The target is threonylcarbamoyl-AMP synthase.

Target sequence: MSELNIATAVAVLIRGGVIAYPTEGVWGIGCIPFDGEAVHRLLAIKRRPVEKGLILVGADAAQFDAVVDWTALAPEARDRVLASWPGPHTWVVPASPAAPSWVTGGRGSIAVRASAHPLVAALCAQLGGPLVSTSANLTGQPPARDRAGLSPALIALLDGVCEGETGGRNVPTSIRDAHTGELLRE

Starting binder sequence: QRSMEAFVRALENYLQNIKRMMKDPNLSPAERKALKRQHKRMKKQLKKEIRRMRRARLRRRRRRRR

In silico complex, binder last:
Amino acid sequence: MSELNIATAVAVLIRGGVIAYPTEGVWGIGCIPFDGEAVHRLLAIKRRPVEKGLILVGADAAQFDAVVDWTALAPEARDRVLASWPGPHTWVVPASPAAPSWVTGGRGSIAVRASAHPLVAALCAQLGGPLVSTSANLTGQPPARDRAGLSPALIALLDGVCEGETGGRNVPTSIRDAHTGELLRE
Amino acid sequence: QRSMEAFVRALENYLQNIKRMMKDPNLSPAERKALKRQHKRMKKQLKKEIRRMRRARLRRRRRRRR
Repeated sequence: MSELNIATAVAVLIRGGVIAYPTEGVWGIGCIPFDGEAVHRLLAIKRRPVEKGLILVGADAAQFDAVVDWTALAPEARDRVLASWPGPHTWVVPASPAAPSWVTGGRGSIAVRASAHPLVAALCAQLGGPLVSTSANLTGQPPARDRAGLSPALIALLDGVCEGETGGRNVPTSIRDAHTGELLRE
Repeated sequence: QRSMEAFVRALENYLQNIKRMMKDPNLSPAERKALKRQHKRMKKQLKKEIRRMRRARLRRRRRRRR
């Protein structure tokens, strides 16, 4: 399995690939969210039902304009979300009608994070858009907290593994509801 | 409405990235084939989203005329 730098990871992603990459807390796997075939392949690798939805990561909030309906948030809620970013804070926000159902899970909401992790930010900046993010593990296995935690069976299903290390949080990011501020996942 | 326009722009940006990558003279035949396939798929998706956006605009204009 070839190890990817940022430039080669971007090339793999644009070609429709699914890759592992490090995040603030755990390793993630991802692909271009607008590429339905790549997303469905990612879901098959994870054995994840589409109805659960997926997190998108980006370099900044503007990268979510295609999938988020910012006008459906009260100004105070929107300001709270934007003020938390870039940072390790995932928010469930109103989805735009254009948001693909394979990302939202058929819900009217979507989970998004503008990441401060340098590699995540660089990938998304070079792509000019967000990435799908889900934990880099097969069903029933723990999330990979470091490169050694990526199972060989998972790696064999991917199109590459990005170089780099996680941000040291050792746990996944929190998820909060943007309307209420309620913690949905620690 | 603004989100539909942003989605069309996101797909246009993705198509531009594919075109840029296809200019690399060092592409393998397999890489070039993958990029051509991606270009075709994303162009088809863009066309669908433009039609969807036009239909939404037309429905809004019909409601306003009542």

All structures here are computed, and every statement about binding rests on a prediction for the modelled interface, not on a measurement.

The first trial changes N to I at position 17, in the binder's first helix, and predicted binding is essentially unchanged. N17 lies against the target's I14 and hydrogen-bonds to the backbone of its L127. Isoleucine keeps the I14 contact but cannot make that bond, so added hydrophobicity may just offset the loss. The starting design remains the best so far.

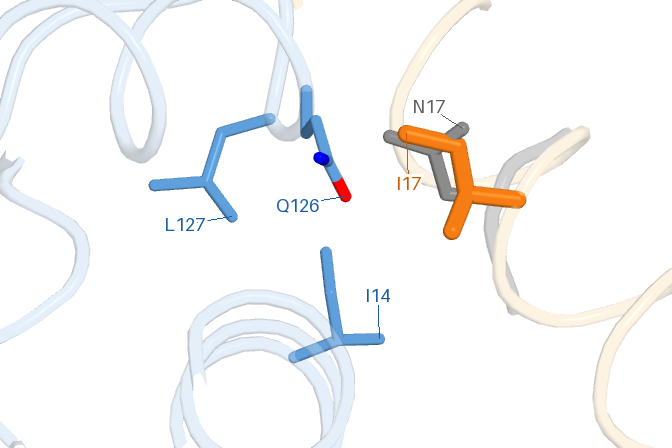
N to I at position 17 near the target's I14, Q126 and L127, with the old side chain gray, the new one orange and target residues blue. Here and below, any dashes link polar atoms that lie close in one sampled model; the text counts only contacts that most of the models share.

Trial 2 changes S to R at position 3 and gives a large predicted loss. S3, near the start of the first helix, only grazes the target's D65, A66, S96 and A98. With arginine, the binder cannot be placed reliably on the target. The long side chain may not fit here, despite the nearby acid, and serine stays.

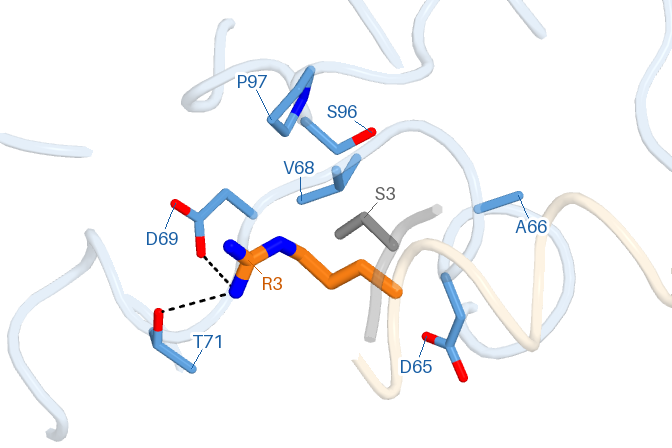
S to R at position 3, with the target's D65, A66, S96 and P97 among the residues drawn.

With A to M at position 10, predicted affinity increases. Both side chains rest on the target's F34 from the first helix, but the longer, flexible methionine probably covers more of this aromatic loop residue. The binder's Y14 also gains contact with F34, while its F7 loses the target's P100. M10 is carried forward.

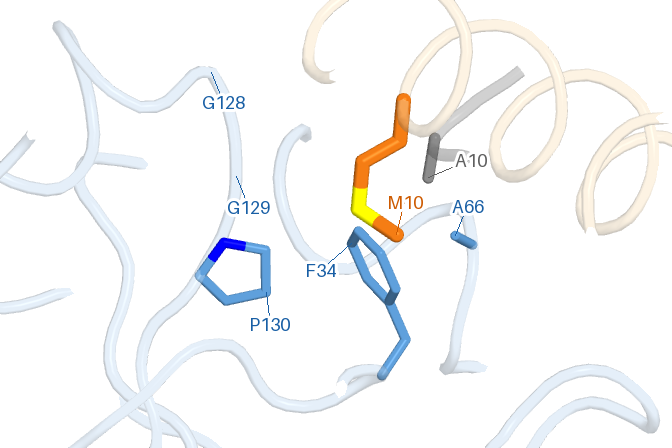
A to M at position 10, beside the target's F34, G129 and P130.

Trial 4 changes Q to N at position 38, in the second helix, and predicted binding is sharply reduced. Q38 sits against the target's R15 and hydrogen-bonds to its D35 and its I14 backbone. The shorter asparagine bonds to the I14 and R15 backbones but misses D35. New contacts from the binder's N13 and Y14 to the target's G128–P130 loop do not compensate, suggesting that glutamine's reach matters. Q38 is retained.

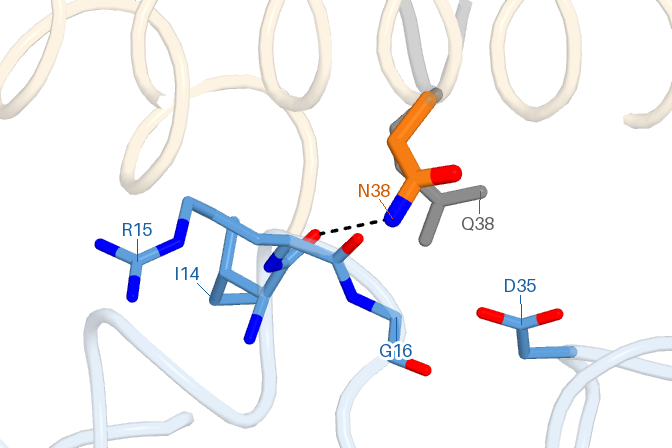
Q to N at position 38, among the target's I14, R15, G16 and D35.

Changing M to L at position 21 brings a predicted gain. Both residues lie in the first helix against the target's A11 and I14. The less flexible leucine may fit this nonpolar helix face better, though the contacts do not show why: the binder's Y14 even loses the target's F34, and its I18 loses I14. L21 joins M10 in the best design so far.

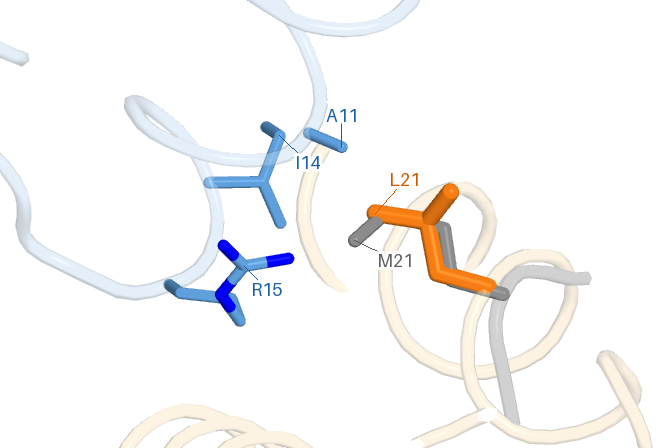
M to L at position 21, facing the target's A11, I14 and R15.

In trial 6, F to V at position 7 leaves predicted affinity about level. Valine touches the same target residues from the first helix, F34, A66 and A98, although the binder's M10 loses the target's P130. This hydrophobic patch seems not to require an aromatic ring. F7 stays.

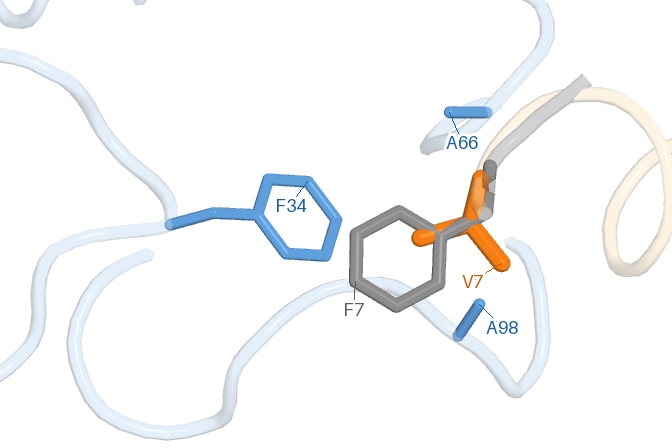
F to V at position 7, next to the target's F34, A66 and A98.

Trial 7 changes Q to H at position 38, and predicted affinity decreases steeply. Histidine keeps the bond to the target's I14 backbone and the contact with R15, but not the bond to D35. The binder's L11, Y14 and M42 gain contact with the target's F34, while its N13 loses a bond to the L127 backbone. The rigid ring may shift how the binder sits, and the change is dropped.

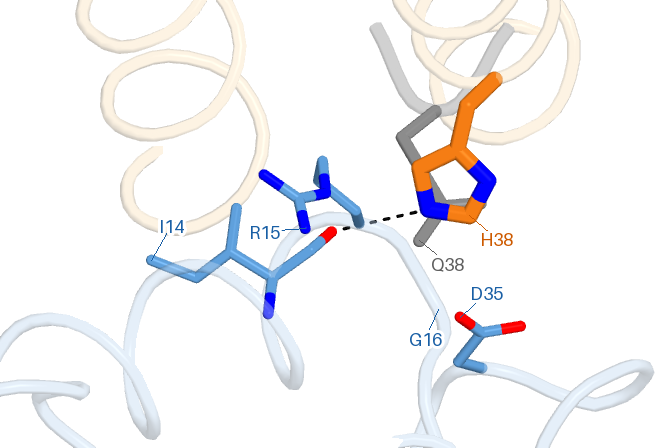
Q to H at position 38, with the target's I14, R15, G16 and D35.

Q to W at position 38 produces a large predicted loss. Where glutamine bridges the target's I14 backbone and D35, tryptophan yields no dependable model of the complex. Its bulky ring is probably too large for this polar spot. Glutamine remains.

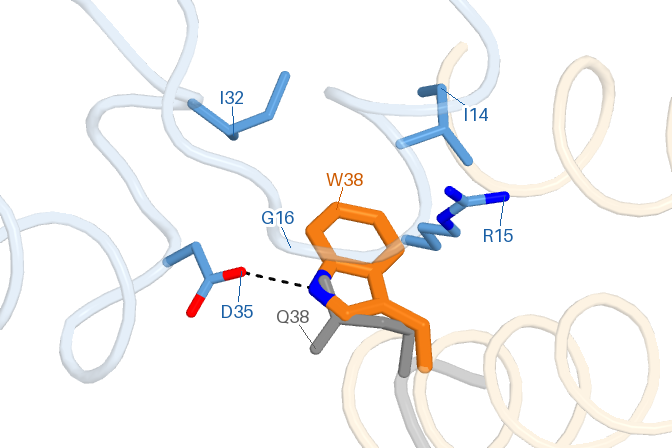
Q to W at position 38, near the target's I14, R15, I32 and D35.

Trial 9 changes N to I at position 17, now alongside M10 and L21, and predicted binding is improved. In this background N17 touches only the target's I14, with no bond to L127 to give up. Isoleucine reaches the hydrophobic V10, I14 and L127, which may explain why the outcome differs from the first trial. The binder's S3, M10 and I18 also gain contacts, while its Q38 loses the bond to the target's I14 backbone. I17 is carried forward.

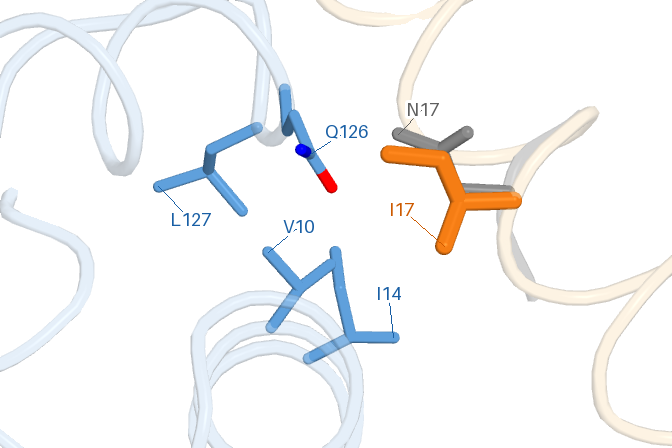
N to I at position 17, beside the target's V10, I14, Q126 and L127.

E to D at position 31 makes little difference to predicted binding. Either acid, early in the second helix, lies against the target's R15 and forms a salt bridge with it, so the shorter side chain appears to reach well enough. E31 stays.

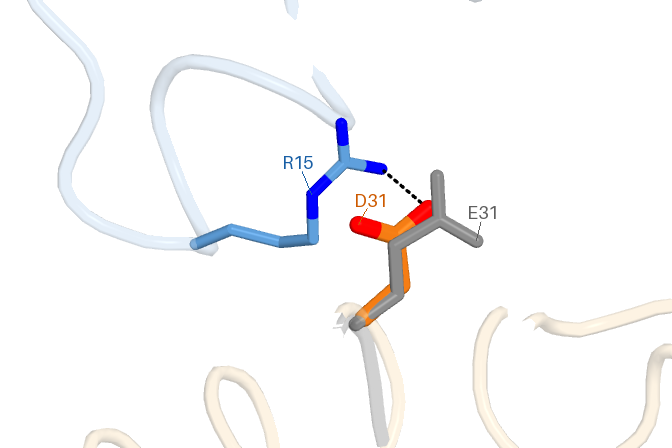
E to D at position 31, opposite the target's R15.

Trial 11 changes R to P at position 54, with no clear predicted gain or loss. Neither residue makes a lasting contact with the target, though the binder's M10 loses the target's P130. Proline tends to break helices, but this late stretch of the second helix is probably too far from the interface for that to matter. The change is not kept.

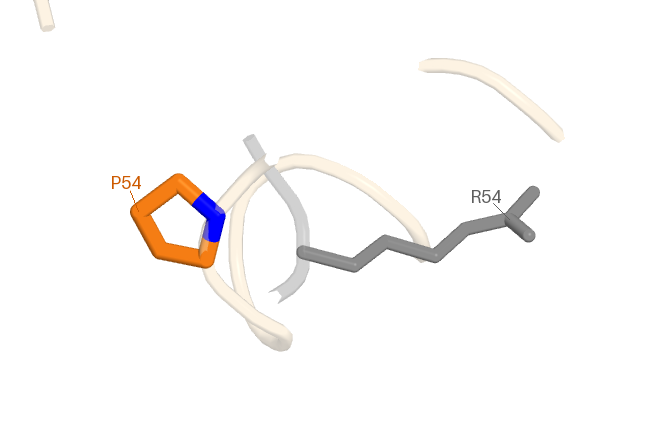
R to P at position 54, with no target residue close enough to draw.

With Q to H at position 38, this time in the design carrying I17, predicted affinity decreases. Histidine preserves glutamine's bond to the target's D35 and its contact with R15, and adds G16 and a bond to the R15 backbone. However, the binder's L21 loses the target's I14, and its R41 loses a bond to the F34 backbone. Reaching D35 is evidently not enough; glutamine's shape may also let other residues settle into place. Q38 is kept.

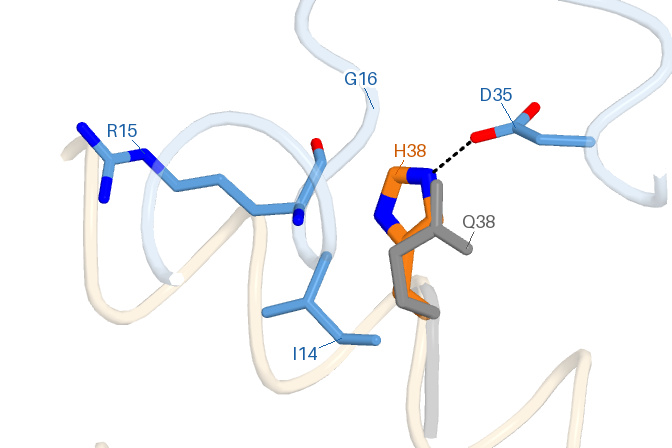
Q to H at position 38, surrounded by the target's I14, R15, G16 and D35.

Trial 13 changes L to G at position 21 and results in a predicted loss. Leucine covers the target's A11 and I14, whereas glycine has no side chain and makes no stable contact. The missing packing is a likely cause, and glycine may also loosen the helix. L21 stays.

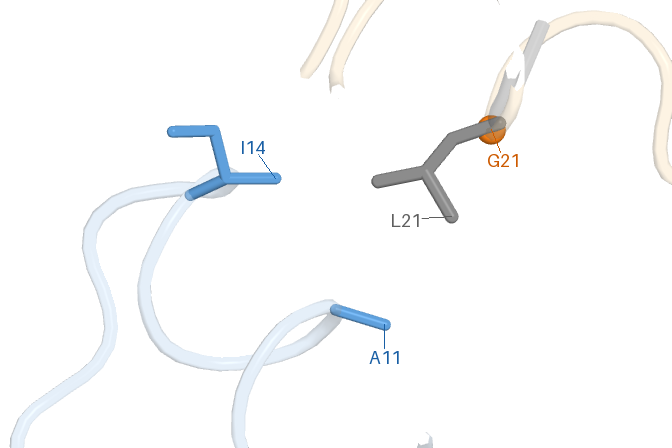
L to G at position 21, by the target's A11 and I14.

For I to A at position 17, predicted binding is greatly reduced. Of the target's V10, I14 and L127, alanine reaches only I14. The binder's M10 also loses the target's G129, and its N13 loses the bond to the L127 backbone. A methyl group seems too small to fill this patch, so I17 remains.

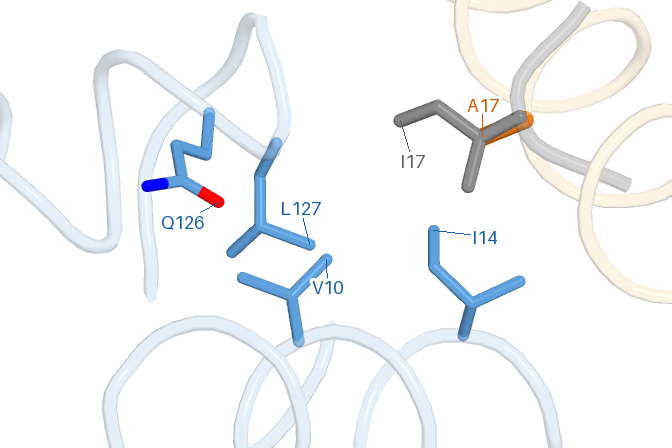
I to A at position 17, facing the target's V10, I14, Q126 and L127.

Trial 15 changes R to K at position 37, and predicted affinity holds steady. From the second helix, arginine only brushes the target's E37, while lysine forms a salt bridge with it. The binder's R41 meanwhile loses its bridge to the target's D35, so the effects may cancel. R37 stays.

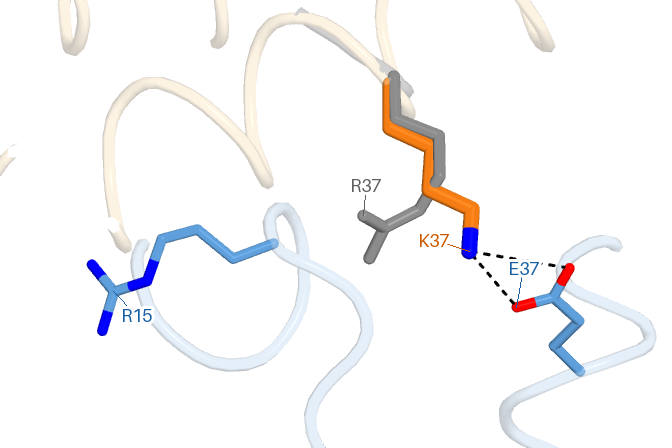
R to K at position 37, near the target's R15 and E37.

After R to M at position 41, predicted binding is about the same. R41, in the second helix, forms a salt bridge with the target's D35 and bonds to its F34 backbone. Methionine simply rests against D35, but the binder's Q45 takes over the F34 bond and its Q38 regains the target's I14 backbone, perhaps compensating. The change is not adopted.

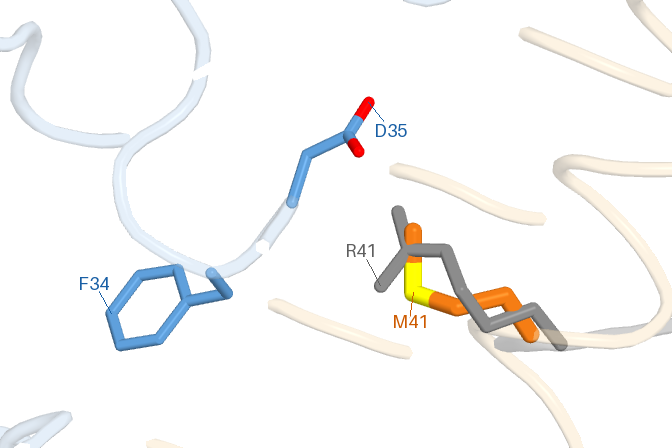
R to M at position 41, beside the target's F34 and D35.

The best design overall carries M10, I17 and L21, and shows a large predicted gain over the start, with a confidently modelled interface.

Final binder sequence: QRSMEAFVRMLENYLQIIKRLMKDPNLSPAERKALKRQHKRMKKQLKKEIRRMRRARLRRRRRRRR

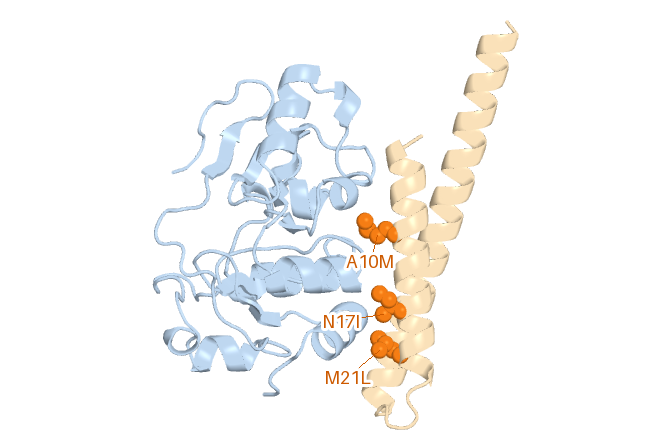
The final complex, with the target pale blue, the binder pale orange and side chains that differ from the start as orange spheres.

The predictions favor a hydrophobic face on the binder's first helix: methionine at 10 over the target's F34, G129 and P130, isoleucine at 17 against V10, I14 and L127, and leucine at 21 on A11 and I14. Position 7 accepts phenylalanine or valine. On the second helix, they favor glutamine at 38, between the target's R15 and D35, over every replacement tried. Either acid at binder position 31 pairs with the target's R15, while positions 37, 41 and 54 tolerate the changes tested. The predictions argue against arginine at 3, alanine at 17, glycine at 21, and asparagine, histidine or tryptophan at 38.